Redesigning a Minibinder Against a RimI-like Acetylase, Mutation by Mutation

The target is a ribosomal protein S18 acetylase RimI-like enzyme from Actinomycetes: MTVEIRPAVPAEYDAVGELTVEAYSHDGFVRGEYAMTLRAAADRAAKAELWVAADASGLLGTVTYCPVGSVYREIGRDDEGEFRMLGVAGRARGLGIGTALTEHCISRTRELGQRRIVMSSAVYMTTAHRIYERLGFVRLPERDWSPIPGVDLYAFALDL
The starting binder is an 86-residue helical minibinder: NEARKEFREALQDLIDTAAEFGGNMPDEYKELAEKAKKEDPFEVFKEFLELMKEDFSSSDNPPSDEQKIVLAEMVRYVRRLARSLQ

Predicted complex (target, then binder):
Amino acid sequence: MTVEIRPAVPAEYDAVGELTVEAYSHDGFVRGEYAMTLRAAADRAAKAELWVAADASGLLGTVTYCPVGSVYREIGRDDEGEFRMLGVAGRARGLGIGTALTEHCISRTRELGQRRIVMSSAVYMTTAHRIYERLGFVRLPERDWSPIPGVDLYAFALDL
Amino acid sequence: NEARKEFREALQDLIDTAAEFGGNMPDEYKELAEKAKKEDPFEVFKEFLELMKEDFSSSDNPPSDEQKIVLAEMVRYVRRLARSLQ
Repeated sequence: MTVEIRPAVPAEYDAVGELTVEAYSHDGFVRGEYAMTLRAAADRAAKAELWVAADASGLLGTVTYCPVGSVYREIGRDDEGEFRMLGVAGRARGLGIGTALTEHCISRTRELGQRRIVMSSAVYMTTAHRIYERLGFVRLPERDWSPIPGVDLYAFALDL
Repeated sequence: NEARKEFREALQDLIDTAAEFGGNMPDEYKELAEKAKKEDPFEVFKEFLELMKEDFSSSDNPPSDEQKIVLAEMVRYVRRLARSLQ
């Protein structure tokens, strides 16, 4: 069983969008503009880097790498990598796909000559936080932010 | 231009949704929604964020956790559209 991590191709965009919505729906409240954002894989591929993990059976997971200049960036500074929207298909959980996609984002950051990768994640996404901690990400509290009062996103960083 | 129209529409939807979820300042949100149709949408968005902070900090009946998550994601979407227009 050989898993490939590669850019999504246009024929896959609808499937990537559905995978992302499904993965995030398991963690809670996916509706309205959030669901539209998660489903909009073509927009992410055009304005960021849309990566997939796939094997012979199909798509296993996805992540959006947000290089400097991408409108998808939220907390990254010009000398840092950033990623968002990590999602793993339900049938692929327990196979290390989330870890592999995160490691890919780390490698992309090194390839771009940057020495730190960051991301922010909602407090309630505890499964994803465990992946980040296992890979050596640490809290970056000065980058925590709140789109509205009462909804908090925790920032994490990994120095490379 | 189409990108600016999308930004105004998303901003309008955000303000209208906040008015439906917020219980303390419905008239203020409605006035801001009218401003969003004609005035500078970047300035209206800034005004909206300040109004929402005031509403949430003084409210005896704040939005539910689910409603807050919806609003937060709408704000993140509107911010992304604003940045694309920079």

On the target, the site combines helix residues (Tyr34, Met36, Thr37, Asp43, Lys47), loop residues (Phe29, Val71 to Glu74, Trp145, Pro147 to Pro149, Val151) and strand residues such as Arg84 and Leu153. It is greasy around Pro147 and Ile148, and dotted with charge around Asp43, Lys47, Glu74 and Arg84. The binder meets it mostly with helix 4, helped by Met52 and Phe56 on helix 3. Each round tries mutations on the incumbent, the best design so far. All structures and binding outcomes here are computed estimates, and only experiments could confirm them.

1. After Lys68→Phe/Arg80→Leu/Arg83→Tyr, how well does this binder bind? Probably far less well than before, so the starting design remains the incumbent. All three positions are on the binder's helix 4. In the incumbent, Lys68 lies against the target's Ile148, Arg80 covers Val71 and Tyr72, and Arg83 hydrogen-bonds to the backbone of Arg73. The variant's modelled pose is too uncertain to show what the new side chains do. One plausible cost is polar: neither Leu80 nor Tyr83 carries the positive charge of the arginine it replaces, and Glu74 is nearby. The three changes can't be separated.

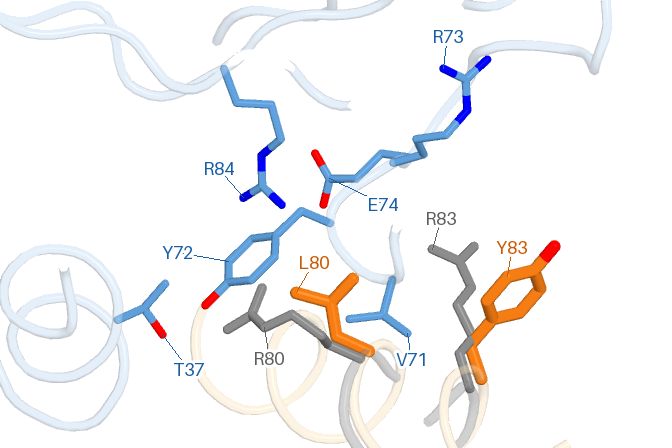
Arg80→Leu and Arg83→Tyr laid onto the earlier design's pose, with the old side chains in gray, the new ones in orange and target residues including Val71, Tyr72, Arg73 and Glu74 in blue. Dashes in these pictures mark polar contacts in a single prediction; a bond that most other predictions lack is treated as absent in the text.

2. Does Ala72→Glu/Arg83→Glu compromise binding relative to the incumbent? Yes, by a wide margin in the predictions, and the incumbent stays. Ala72, on helix 4, nestles among the target's Pro147, Ile148 and Val151, while Arg83 holds the backbone of Arg73. No reliable new contacts can be read for either glutamate. A likely problem is that Glu72 would bring a charge into a greasy pocket, though the reversed charge at 83 may matter just as much.

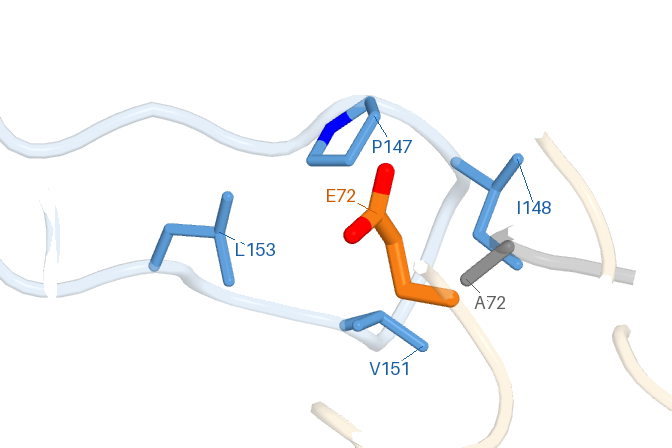
Ala72→Glu beside the target's Pro147, Ile148, Val151 and Leu153.

3. Would you keep the Lys68→Arg/Ala72→Tyr/Arg83→Gly variant or drop it? Drop it; predicted binding suffers badly, and the incumbent is unchanged. The same helix 4 contacts are at stake: Lys68 on Ile148, Ala72 against Pro147, Ile148 and Val151, and Arg83 on the backbone of Arg73. The new pose is again too unsettled to interpret. Tyrosine is far bulkier than alanine and may not fit where Ala72 sat, while glycine has no side chain with which to replace arginine's hydrogen bond. Which change hurts most stays open.

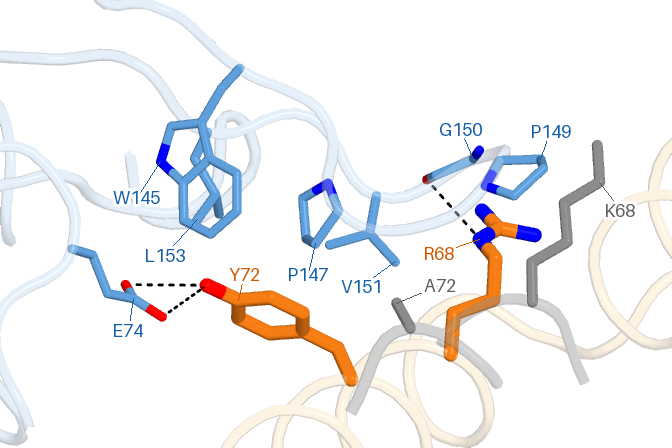
Lys68→Arg and Ala72→Tyr near the target's Trp145, Pro147, Pro149 and Val151.

4. Is the Asp13→Arg/Glu66→Asp variant an improvement over the incumbent for binding the target? Yes, a predicted improvement, and it becomes the new incumbent. Asp13, on helix 1, has only a marginal contact with the target's Glu33; Arg13 instead rests on Met36. On helix 4, residue 66 stays against Phe29 in its shorter acidic form. Removing a negative charge from the neighborhood of Glu33 could plausibly help, but the two mutations arrive together and share the credit.

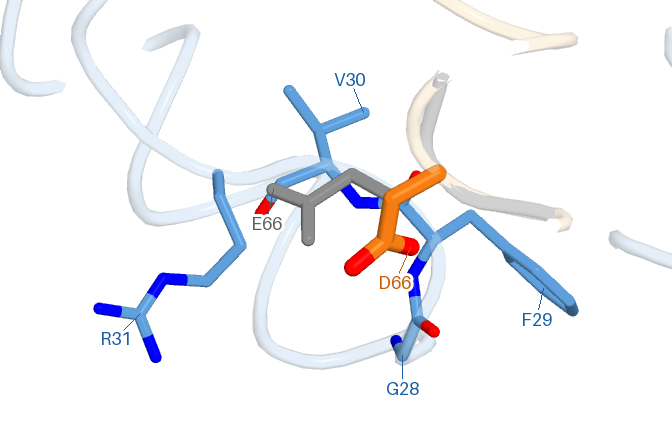
Glu66→Asp near the target's Phe29 and Arg31, with the old binder laid onto the new pose.

5. What is the expected binding outcome of Tyr77→Asp? Probably improved binding, and this single mutation is carried forward. In the incumbent, Tyr77 on helix 4 hydrogen-bonds to the target's Lys47. Asp77 turns to Thr37 instead, both touching it and hydrogen-bonding to it. Nearby, the binder's Arg80 now forms a salt bridge with Asp43, though it also sits close to the like-charged Lys47, and Arg83 adds a hydrogen bond to the backbone of Val71. A smaller, polar side chain seems to suit this spot beside Thr37.

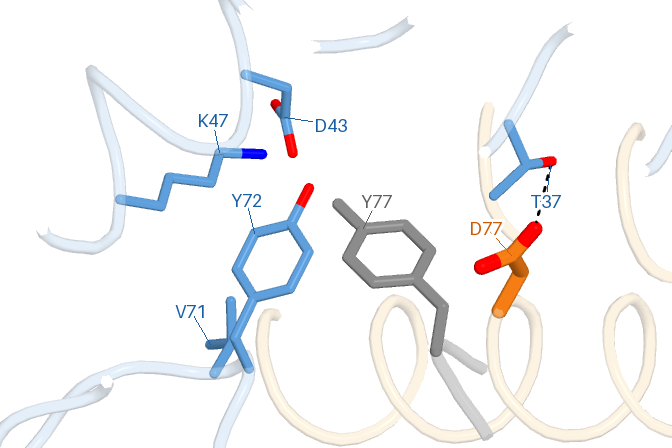
Tyr77→Asp among the target's Thr37, Asp43 and Lys47.

6. Say we engineered Leu51→Val/Ser57→Thr/Arg83→Lys into the binder. Gain, loss, or no real change in binding? No real change is predicted, so the incumbent stays. Leu51 and Ser57, on helix 3, have no lasting contact with the target before or after. Lys83 keeps the hydrogen bonds to the backbone of Val71 and Arg73, and also lies against Val71. Asp77 loses its hydrogen bond to Thr37. Lysine preserves arginine's positive charge, which may be why the swap is tolerated.

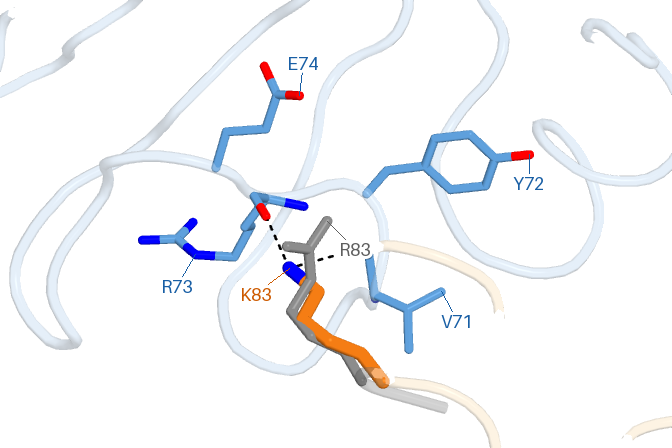
Arg83→Lys beside the target's Val71, Tyr72, Arg73 and Glu74.

7. After Arg80→Val/Arg83→Lys/Leu85→Ala, how well does this binder bind? Probably better than before, and this variant becomes the incumbent. All three positions are on helix 4. Val80 gives up the salt bridge with Asp43 and the uneasy proximity to Lys47, but still covers Val71 and Tyr72. Lys83 touches Val71 and keeps its hydrogen bond to the backbone of Arg73. Residue 85 has no steady contact either way. Elsewhere, Arg76 reaches Leu153 and Ser84 hydrogen-bonds to Lys47. A compact greasy side chain plausibly suits the surface at Val71 and Tyr72, but the gain belongs to the set.

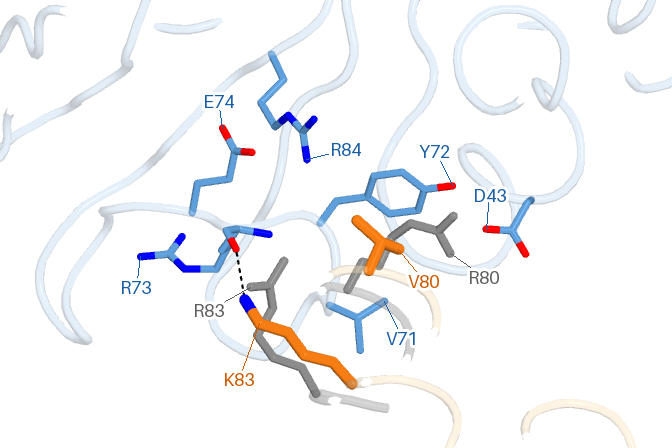
Arg80→Val and Arg83→Lys near the target's Asp43, Val71, Tyr72 and Arg73.

8. Does Phe56→Leu/Val70→Asp compromise binding relative to the incumbent? No, it is predicted to match it, and the incumbent is kept. Leu56, on helix 3, still rests on the target's Pro149, as Phe56 does. On helix 4, Val70 lies against Tyr34; Asp70 keeps that contact, adds Phe29 and forms a salt bridge with Arg31. The new charge pairing may simply offset what is lost in greasy surface.

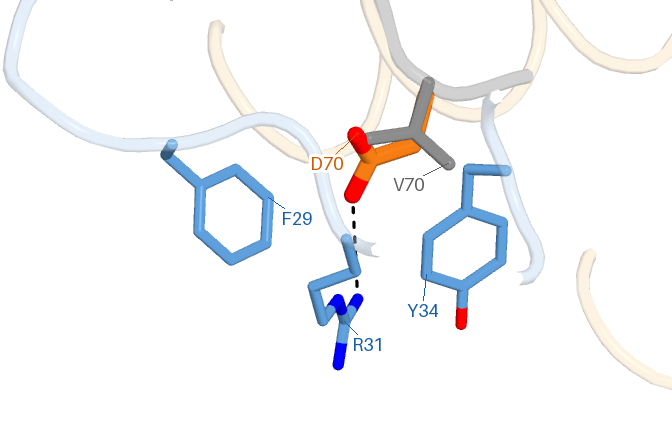
Val70→Asp near the target's Phe29, Arg31 and Tyr34.

9. Would you keep the Glu73→Leu/Met74→Trp/Val80→Met variant or drop it? Drop it; binding is predicted to be much weaker, and the incumbent holds. On helix 4, Glu73 only grazes the target's Tyr124, and Leu73 only grazes Leu38. Trp74 gains contact with Tyr34 and a hydrogen bond to its backbone, where Met74 had nothing steady. Met80 still covers Val71 and Tyr72. Lys83 leaves Val71, however, and Ser84 loses its hydrogen bond to Lys47. These modest losses don't fully explain so large a drop.

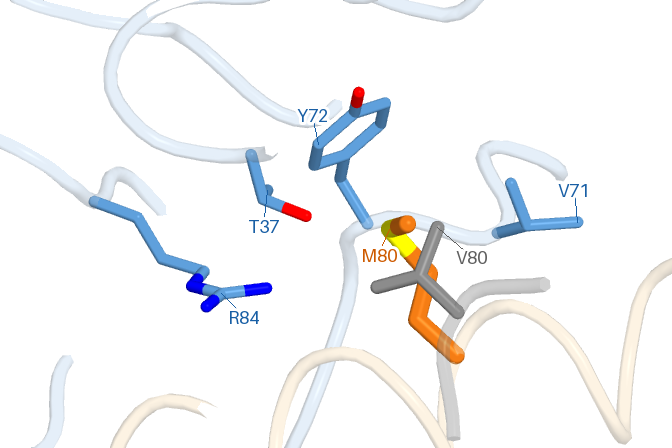
Val80→Met against the target's Val71 and Tyr72, with Thr37 and Arg84 nearby.

10. Is the Phe56→Trp/Asp66→Glu/Arg76→Tyr variant an improvement over the incumbent for binding the target? No, it's predicted to be a large step backward, and the incumbent stays. Trp56, on helix 3, touches Ile148 as well as Pro149, and residue 66, on helix 4, makes only slight contact before and after. Arg76, also on helix 4, has a salt bridge with Glu74 and lies along Trp145, Pro147 and Leu153; Tyr76 keeps only Trp145 and Pro147. Ala72 also loses Pro147, and Arg79 loses Trp145. An uncharged tyrosine cannot replace the salt bridge, a likely part of the cost.

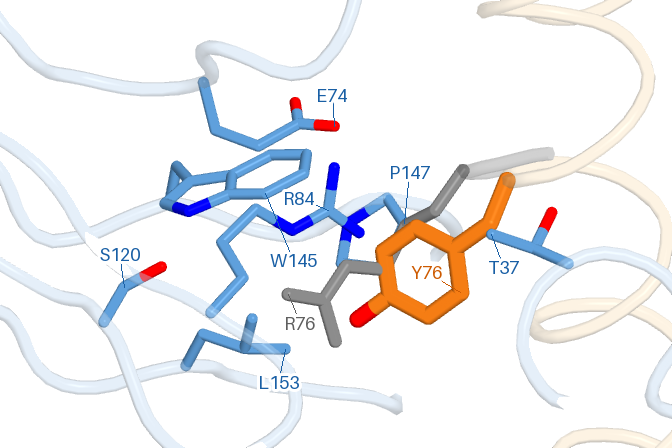
Arg76→Tyr among the target's Glu74, Trp145, Pro147 and Leu153.

11. What is the expected binding outcome of Leu71→Phe? Probably diminished binding, so the incumbent remains. Residue 71, on helix 4, has only a glancing contact with the target's Ile148, and that is equally true of phenylalanine. The changes appear around it: Lys68 shifts from Ile148 to Gly150, and Arg79 loses Trp145. The larger aromatic ring may be disturbing its neighbors rather than failing at its own contact.

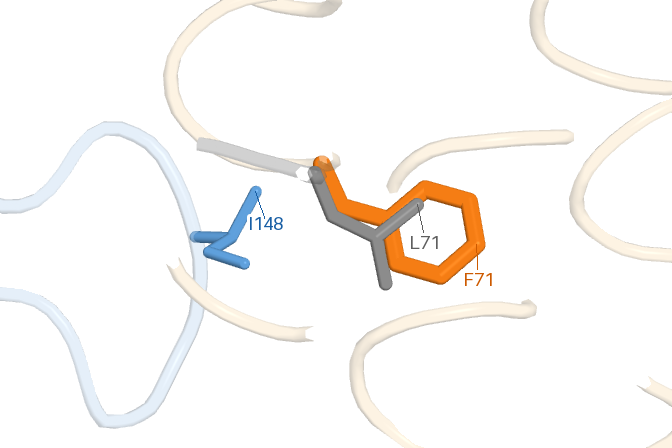
Leu71→Phe beside the target's Ile148.

12. Say we engineered Pro62→Thr into the binder. Gain, loss, or no real change in binding? No real change is predicted, and the incumbent is kept. Residue 62 sits in a binder loop and has no steady contact with the target as either proline or threonine. Being away from the interface probably explains the indifference.

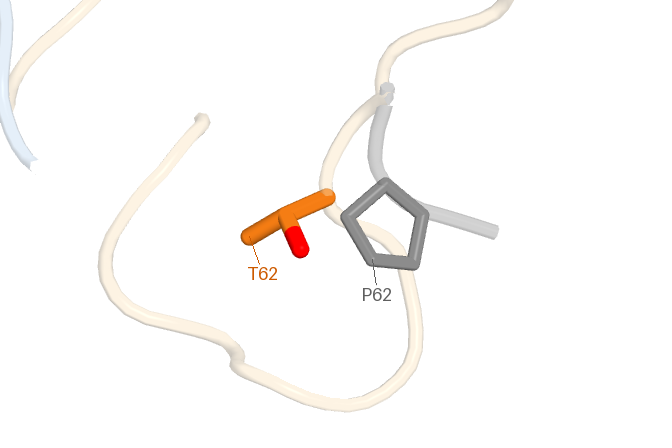
Pro62→Thr in the binder's loop, with no target residue close enough to be drawn.

13. After Val70→Asp/Glu73→Gly, how well does this binder bind? Probably about as well as before, leaving the incumbent in place. Both positions are on helix 4. Val70 gives up its contact with Tyr34's side chain; Asp70 touches Gly32 and hydrogen-bonds to the backbone of Glu33 and Tyr34. Residue 73 goes from grazing Tyr124 to grazing Tyr34, and Asp77 loses its hydrogen bond to Thr37. New polar contacts may be balancing the losses.

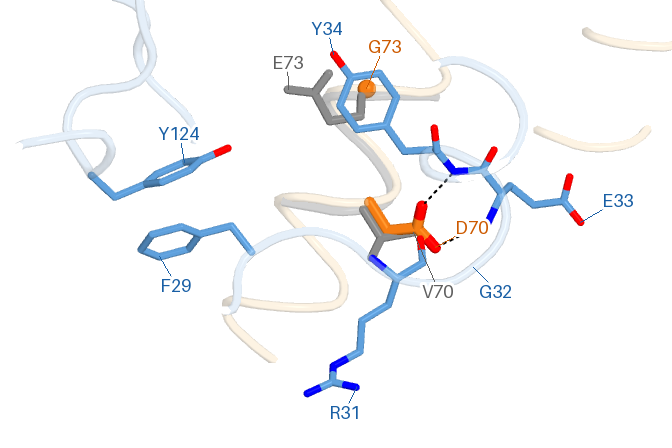
Val70→Asp and Glu73→Gly near the target's Gly32, Glu33, Tyr34 and Tyr124.

14. Does Glu73→Gly/Ser84→Ala compromise binding relative to the incumbent? No, the predictions put it level, and the incumbent stays. On helix 4, Gly73 again swaps one slight contact for another. Ser84 hydrogen-bonds to the target's Lys47, whereas Ala84 can only brush Lys47 and Val71. That hydrogen bond is probably worth little here, since losing it brings no clear penalty.

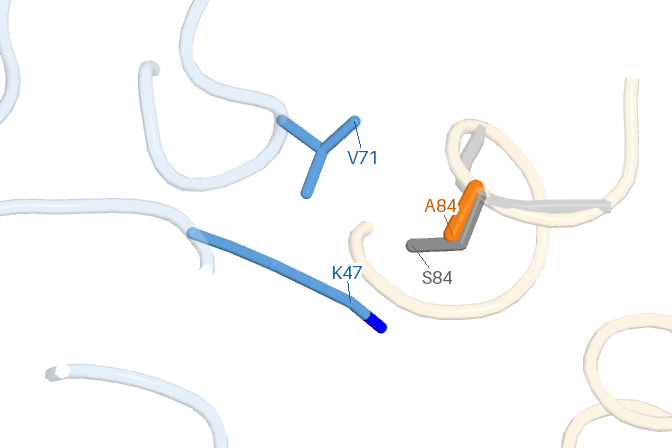
Ser84→Ala beside the target's Lys47 and Val71.

15. Would you keep the Phe56→Tyr/Val75→Ile/Asp77→Leu variant or drop it? Drop it; predicted binding falls sharply, and the incumbent stands. Tyr56, on helix 3, moves from Pro149 to Ile148. On helix 4, Ile75 barely reaches Pro147 and Ile148, which Val75 covers well, and Leu77 still touches Thr37 but has no hydrogen bond to it. Leucine lacks the polar group that aspartate offers Thr37, one plausible contributor among three.

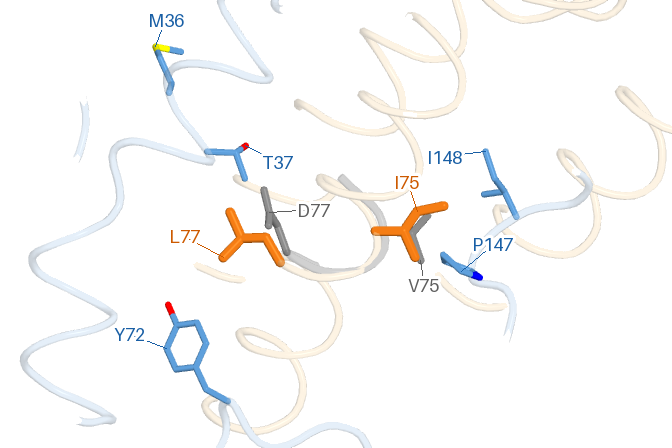
Val75→Ile and Asp77→Leu near the target's Thr37, Pro147 and Ile148.

The overall best is the variant from round 7, which carries Asp13→Arg, Glu66→Asp, Tyr77→Asp, Arg80→Val, Arg83→Lys and Leu85→Ala, and is predicted to bind far better than the starting design: NEARKEFREALQRLIDTAAEFGGNMPDEYKELAEKAKKEDPFEVFKEFLELMKEDFSSSDNPPSDDQKIVLAEMVRDVRVLAKSAQ

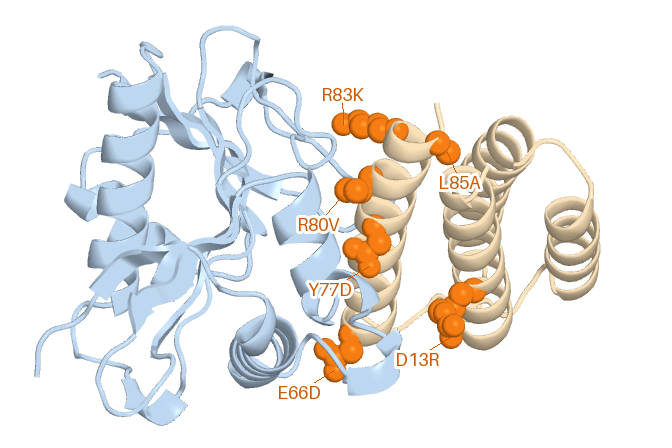
The whole final complex, with the target in pale blue, the binder in pale orange and the side chains that differ from the start as orange spheres.

What does this target want from a binder? The predictions favor a helix 4 that is greasy and compact at one end of the site and selectively polar at the other. Around Pro147, Ile148 and Val151, they favor a small Ala72 and a Val75, with Lys68 alongside; the variants with glutamate or tyrosine at 72 fared badly, though always with other changes. Leu71 should stay as it is, since phenylalanine there is predicted to hurt on its own.

Position 76 favors arginine, which pairs with Glu74 and lies along Trp145, Pro147 and Leu153. Position 77 favors a small, polar aspartate facing Thr37: its advantage over tyrosine is isolated, while the case against leucine is not. At 80, valine over Val71 and Tyr72 is the best-supported choice, but greasiness alone is no guarantee, because sets containing leucine or methionine failed. Position 83 favors a positive charge that can reach the backbone of Arg73; lysine serves, while sets with tyrosine, glutamate or glycine did poorly.

On helix 3, Phe56 against Pro149 is a sound default. Leucine appears tolerable there, while tryptophan and tyrosine appeared only in losing sets. Other positions look forgiving: 70 accepts valine or aspartate, 73 accepts glutamate or glycine, 84 accepts serine or alanine, and 62 hardly matters. Above all, avoid placing charge or bulk in the pocket around Ala72, and avoid giving up Arg76's salt bridge without something to replace it.